# Editing a minibinder against a Sphingomonas PaaI family thioesterase

A tyrosine on a strand marked this site on the target, a PaaI family thioesterase from Sphingomonas. Nearby lay a short helix and a loop rich in nonpolar residues. The structures were modeled, and every binding effect should be read as a prediction drawn from them.

Target sequence: MILSPSGPRTEGPDEDGFYTTYFEGPSFNGTFGEIRSRVEGSVARVRIATGPGRANPLGALHGGFLLGFLDQAVFVGPATLGRLVMPNWAVTLNFATQFMAPGRADLPLDCVIEVVSETGKLLFLRGQMEQERQALLTFQATLRKIRLGG

Starting binder, 70 residues: MSEEEYEKPVKFMRRDLEELLEMARESGDPREREDAAAYAEFAIRIFESVAESQGGEYGEAILRMIEELR

Modelled complex:
């Protein structure tokens, strides 16, 4: 097992139970900055800051940003729940999403994630993205657990 | 969470932690041993946080698994 120099770093938790995950070094993942997460009962809440750089030309959150964050949240969430232990990583086998409402670039963005089922190699996830109780999209995902690096 | 619902997660947590602890002790590469030890320590912290947040039989099973692997 060999760690990537660009692998995630996770710190915490803080007094409110939040971990902070970020990537050192250049990567697409690093362009998302800090991702915060905590356990809330049986689910994980994964949170990211927004801003005008993450909006489309009309001022709503860019759909590509939502999906890019989702792609990372599906790793961070299960990790926060102890269901994806570093250096184990995963590849997404599929995810399906349904967009329901536009997001705001002046509020933090949350992804709430449940591990519905797990096998030795697979994680089955479901959840939604939301801001202040407004659901923005729902999703289902299947991940195959793999060892990162090497 | 019923016993059936938590046995699998705890089994996989145990497998992952066992692998890290074995690598921390047995790897021929000093960097790998140091990294695996750090990952094992962090995994234990995560598992303890989950156990504290959830409590109940699931939380107790997680903590018991950690103690057994010390």

The binder's first helix lay along target G82, R83 and V85, reaching E118 and R147. Its second helix covered target Y19 and ran on toward L81 and V39. Each mutant was made from the current lead, initially this starting design.

## M23L/S49L

The binder carrying M23L/S49L was predicted to underperform the current lead by a wide margin. Binder M23 had rested against target M1, and S49 had hydrogen-bonded to target Y19. Leucine has no hydroxyl to maintain that bond, a plausible cost, but the mutant had no reliable placement from which to judge either edit.

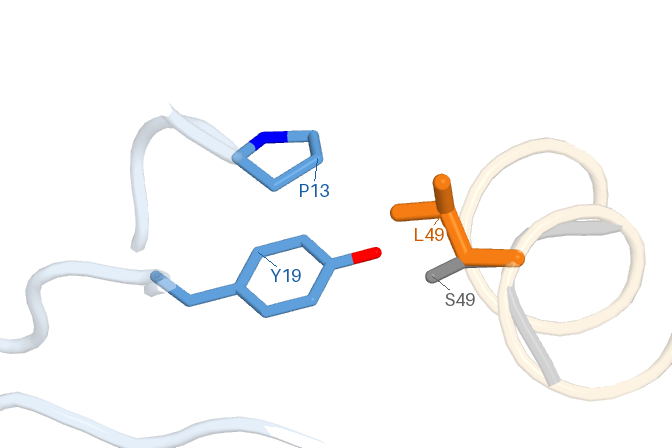
S49L overlaid on the earlier pose near target P13 and Y19, with the old side chain gray, the new one orange and target residues blue. These views use one predicted model apiece and draw its polar contacts as dashes; the discussion ignores those that don't recur across predictions.

## D16Q/F42D

The D16Q/F42D mutant stuck to the target far worse than the current lead in the model. Binder Q16 stayed against target V85 and added a hydrogen bond to N88. D42, however, gave up the phenylalanine's contact with target T10 and Y19, probably because a short carboxylate suits that surface poorly. Binder K8 and R15 also lost their hydrogen bonds to the target backbone.

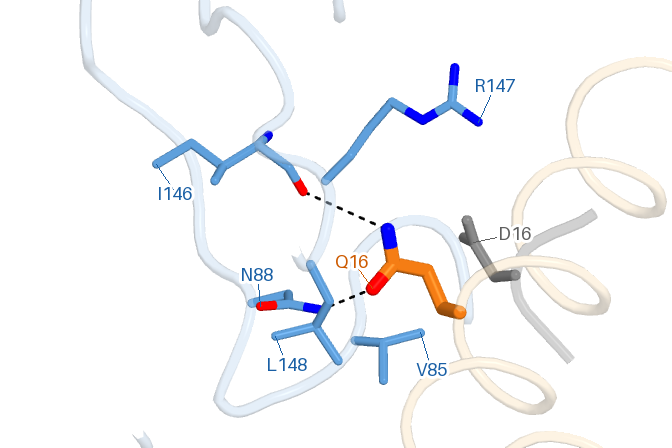
D16Q with target V85, N88 and R147.

## A36G/F47D

With A36G/F47D, predicted binding was greatly diminished. Binder F47 had covered target G82 and V85, whereas A36 had no lasting contact. No dependable pose emerged. Aspartate would bring charge to a nonpolar patch, and glycine could loosen the second helix, so either edit may have contributed.

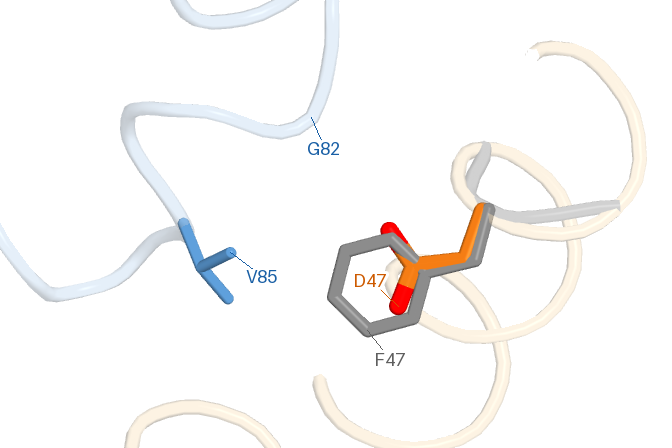
F47D overlaid on the earlier pose, with target G82 and V85.

## F12Y/R45F

F12Y/R45F may have rendered the binder far less potent than the current lead, according to the prediction. Binder F12 had lain against target E118, T119 and G120, while R45 only grazed G12 and Y19. The mutant's position was uncertain, and the earlier contacts did not show whether the added hydroxyl or the replaced arginine mattered more.

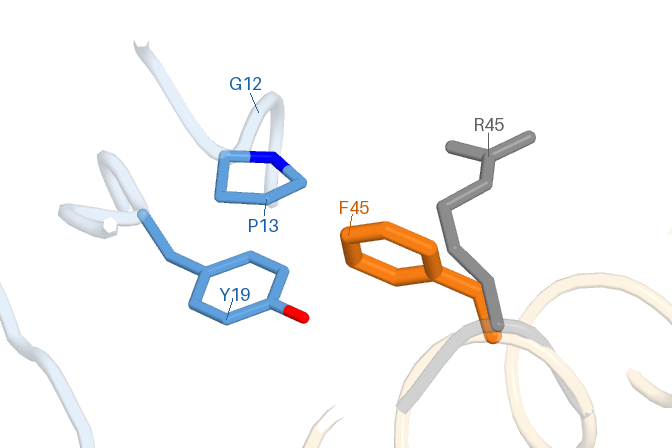
R45F overlaid on the earlier pose, with target G12, P13 and Y19.

## Y39D/I46K

Y39D/I46K likely disfavored complex formation, with a large computed decline. Binder Y39 had sat against target M86 and P87, and I46 against Y19. Both edits put charges where the second helix met largely nonpolar surfaces, which may explain why no convincing pose was found.

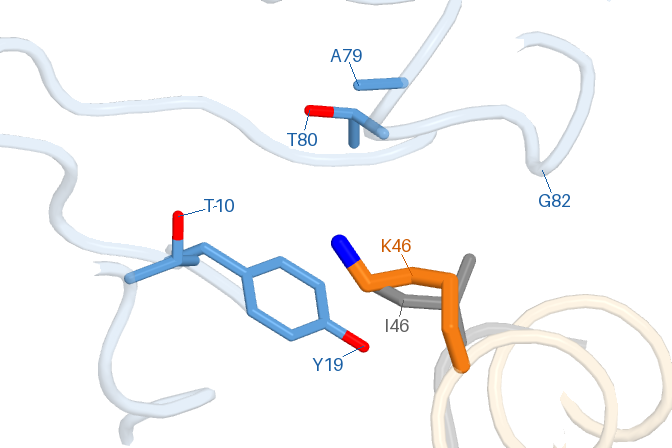
I46K with target T10, Y19, A79 and T80.

## D16S/F42L

The binder carrying D16S/F42L was predicted to outperform the current lead by a wide margin, and replaced it. Binder S16 remained against target V85, and L42 preserved contact with T10 and Y19, so that position did not need an aromatic ring. Binder F12 moved from target E118 and T119 onto R83, L84 and V85, while K8 lost its backbone bond to E118. Removing the charge beside V85 may have let the first helix settle against the loop, although neither edit was tested alone.

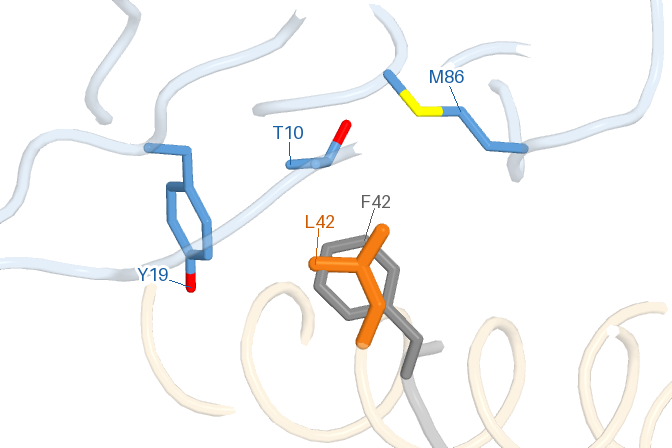
F42L with target T10, Y19 and M86.

## F12R/S53A

The F12R/S53A mutant was expected to stick about as well as the current lead, and was not kept. Binder R12 traded contact with target R83, L84 and V85 for a salt bridge to E118, while approaching the like charge of K145. A53 still touched target V39 but lacked serine's hydrogen bond to the G41 backbone. Gains and losses may have canceled.

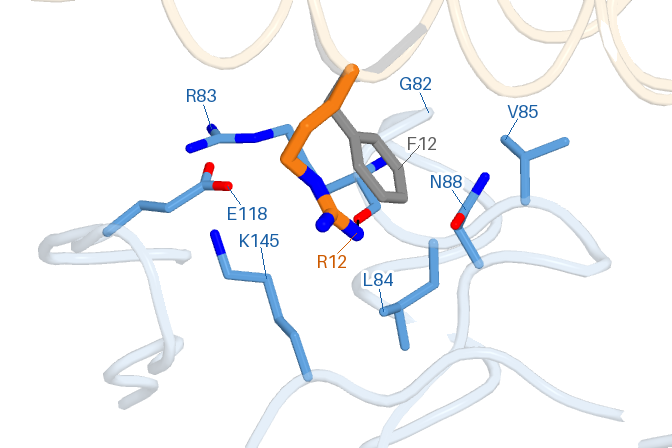
F12R with target R83, L84, V85, E118 and K145.

## S2T/S53A

S2T/S53A enhanced predicted binding, and both edits were carried forward in the current lead. Binder position 2, in a loop, made no persistent target contact before or after. A53 again kept target V39 without the G41 bond, and binder M23 lost contact with target L3. Alanine favors helices and suits a valine neighbor, but the contacts did not explain the gain or separate the edits.

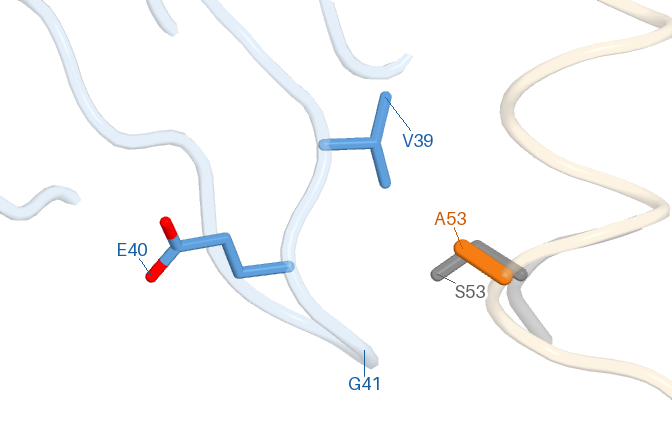
S53A with target V39, E40 and G41.

## L20F/A43G

L20F/A43G appeared to make the binder far less potent than the current lead in the computation. Binder L20 had only brushed target V85, M86 and P87, and A43 had skimmed V85. The mutant could not be placed with confidence. A bulkier ring and a flexible glycine may have disturbed how the two helices fitted together.

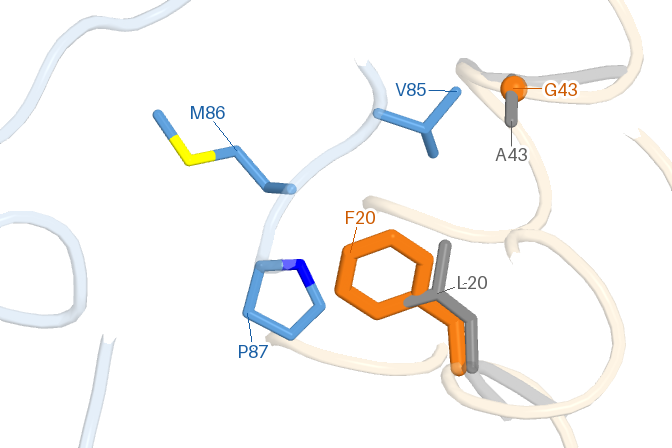
L20F and A43G overlaid on the earlier pose, with target V85, M86 and P87.

## F12Y/A53T

F12Y/A53T was predicted to strongly disfavor complex formation. In the current lead, binder F12 nestled against target R83, L84, V85 and N88, and A53 against V39. No trustworthy pose remained. Tyrosine's hydroxyl may have fitted poorly, and branched threonine is less suited to a helix than alanine. Both F12Y mutants had fared badly, but each carried another edit.

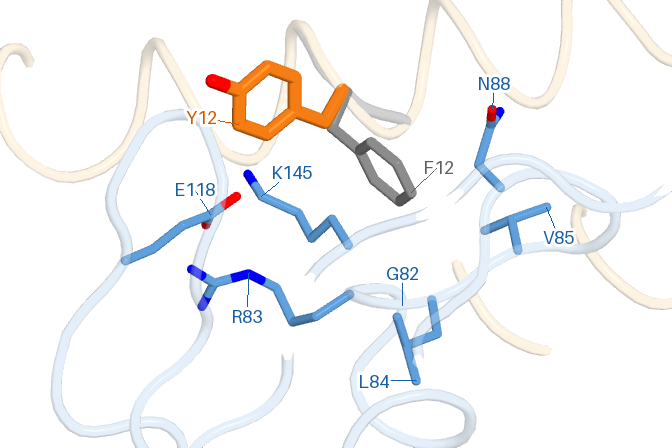
F12Y overlaid on the earlier pose, with target R83, L84, V85 and N88.

## L20K/D35E

Carrying L20K/D35E, the binder fell far short of the current lead in predicted binding. Binder L20 lost its light contact with target V85, M86 and P87, as did D35 with L3. The binder shifted, and its F12, S16 and E19 all let go of target N88. Charge at a formerly nonpolar position may have unsettled the first helix.

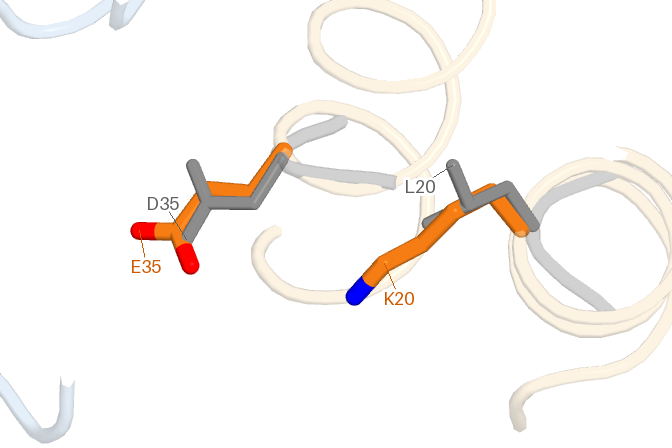
L20K and D35E, with the old binder overlaid on the new pose and no target residue near enough to draw.

## R45L/I46W

The R45L/I46W mutant was modeled as sticking far worse than the current lead. Binder R45 had hydrogen-bonded to the target G12 backbone and leaned on P13, while I46 touched Y19 and T80. The backbones of both residues had also bonded to target Y19. Leucine cannot supply arginine's side-chain bond, and tryptophan may have crowded Y19, though the pose was too uncertain to confirm this.

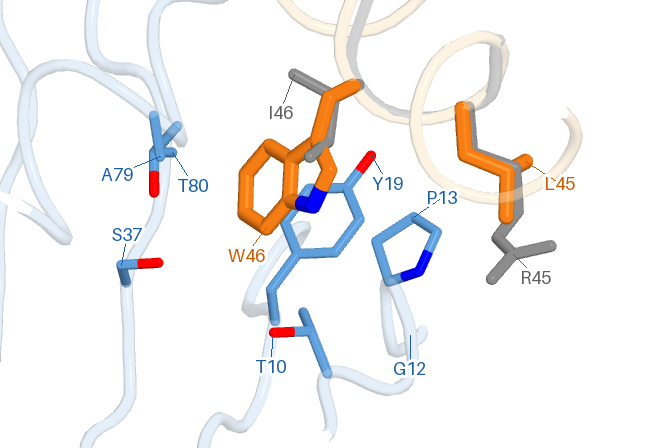
R45L and I46W overlaid on the earlier pose, with target G12, P13, Y19 and T80.

## Y39G/S49A

Under Y39G/S49A, computed binding dropped sharply. The edits removed the binder ring that lay against target L3 and M86, along with the hydroxyl that bonded to Y19. The model gave no credible arrangement, consistent with losing two holds on the second helix, though their separate worth remained unknown.

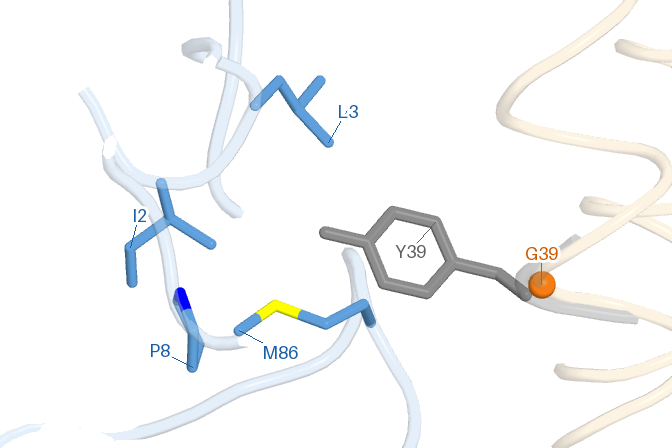
Y39G overlaid on the earlier pose, with target I2, L3, P8 and M86.

## V50F/Q54R

V50F/Q54R may have left the binder much less potent than the current lead, by prediction. Binder V50 had fitted against target L81, and Q54 against G41 and S42. Both replacements were larger and perhaps held this end of the helix away from the target, but no well-defined pose was obtained.

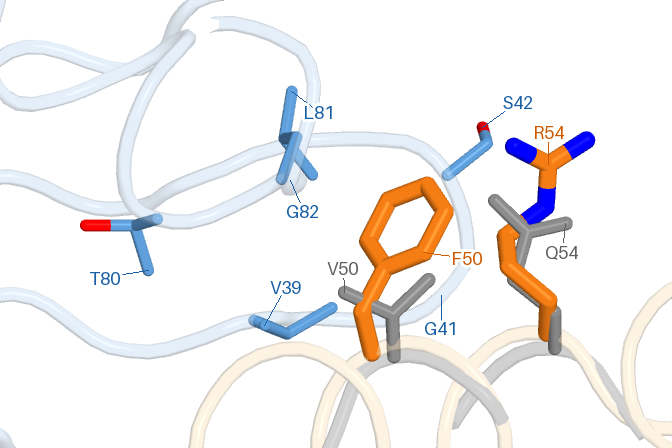
V50F and Q54R overlaid on the earlier pose, with target G41, S42 and L81.

## L20I/R45W

L20I/R45W likely disfavored complex formation, and the predicted loss was large. Binder L20 had lightly met target V85, M86 and P87, and R45 had engaged G12 and P13. The mutant's placement was unresolved. Isoleucine preserved nonpolar character but branches nearer the backbone, while rigid tryptophan probably could not reproduce arginine's reach to target G12.

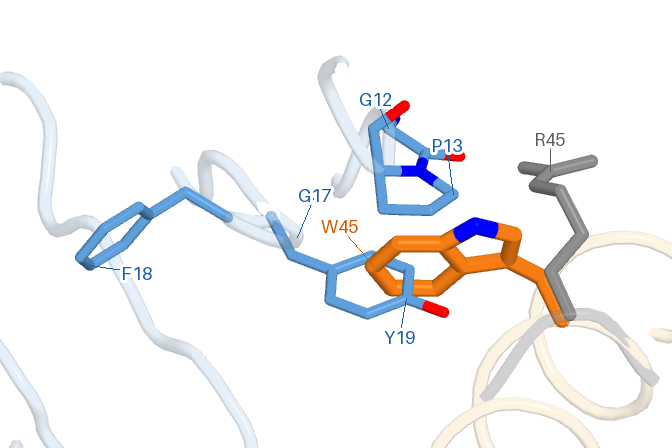
R45W overlaid on the earlier pose, with target G12, P13 and Y19.

## S16D/L69A

The binder carrying S16D/L69A was predicted to trail the current lead badly. Binder S16 had touched target V85 and bonded to N88, whereas the restored aspartate held neither. The pose moved, and binder F12 left target R83, L84 and V85. This fitted a preference for an uncharged residue at 16, although L69A, in the third helix and without stable target contact, could have weakened the fold.

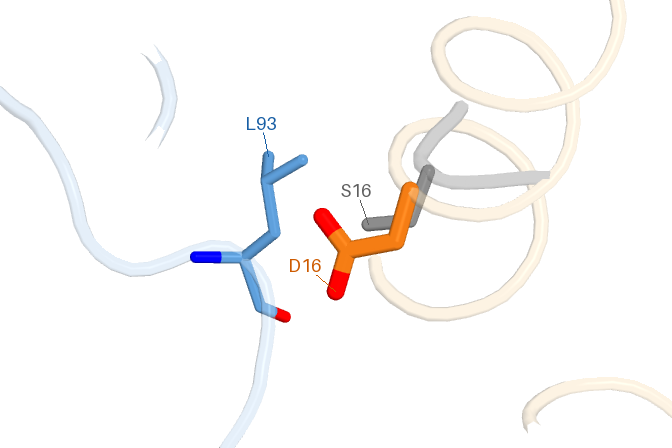
S16D, with the old binder overlaid on the new pose, near target L93.

## E19Q/R45W

The E19Q/R45W mutant was expected to stick far worse than the current lead. Binder E19 had formed a hydrogen bond with target N88 and a salt bridge with R147. Glutamine removed the charge, while tryptophan again displaced the arginine that bonded to target G12. Without a reliable pose, the cause stayed open, though R45W had now appeared in two poor mutants.

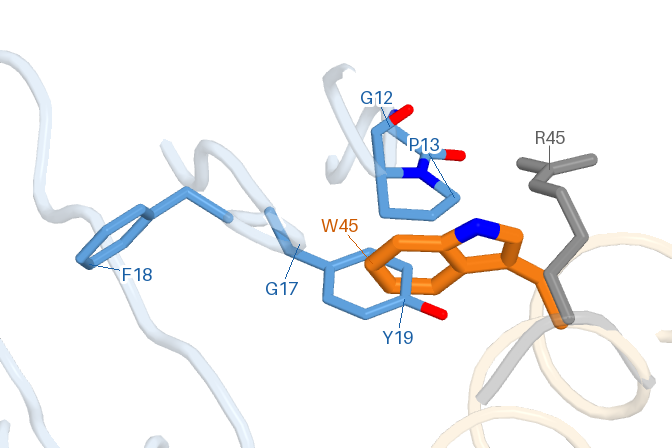
R45W overlaid on the earlier pose, with target G12, P13, G17 and Y19.

## K8R/E19Q

K8R/E19Q left predicted binding essentially unaffected, and the current lead was retained. Binder R8 still touched target E118 but came near the positive K145. Q19 kept the N88 hydrogen bond without the R147 salt bridge, and binder Y39 lost target L3. The salt bridge thus seemed dispensable here, pointing to R45W as the likelier problem in the preceding mutant.

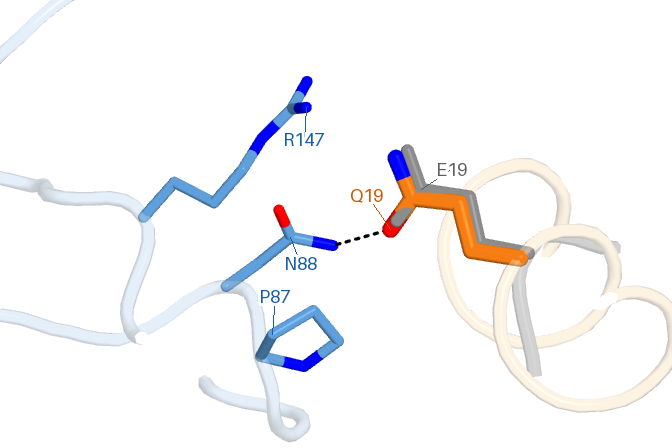
E19Q with target P87, N88 and R147.

## The final design and what the target wants

The best design carried S2T/D16S/F42L/S53A. It was predicted to bind far better than the start, with a confidently modeled interface.

Final sequence: MTEEEYEKPVKFMRRSLEELLEMARESGDPREREDAAAYAELAIRIFESVAEAQGGEYGEAILRMIEELR

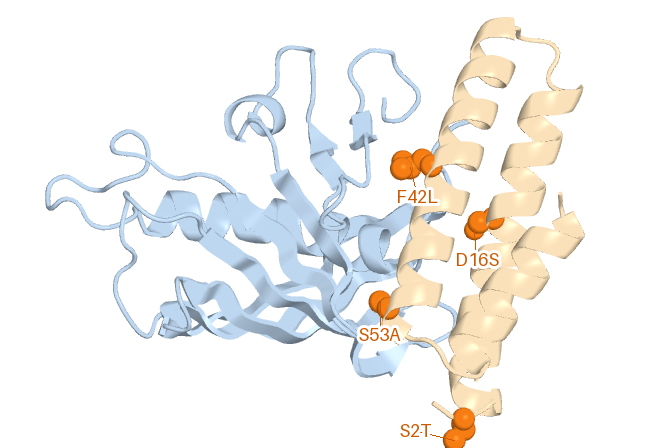
The final complex, with the target pale blue, the binder pale orange and side chains differing from the start as orange spheres.

Because edits came in pairs, individual preferences remain inferences. On the second helix, the predictions favored surrounding target Y19 with nonpolar L42 and I46, a hydroxyl at 49, and R45 reaching to the G12 backbone. They also favored aromatic Y39 and F47 against target M86 and V85, compact V50 and A53 against L81 and V39, and Q54 beside G41.

On the first helix, they favored small, neutral S16 beside target V85 and N88, leucine at 20, and a hydrogen-bonding partner for N88 at 19, not necessarily charged. F12 suited the target's R83 to V85 stretch, though arginine was tolerated alongside S53A.

The predictions argued against charges at binder positions 16, 20, 39, 42, 46 and 47, tyrosine at 12, added bulk at 46 and 50, nonpolar replacements for R45 or S49, and glycine within the second helix.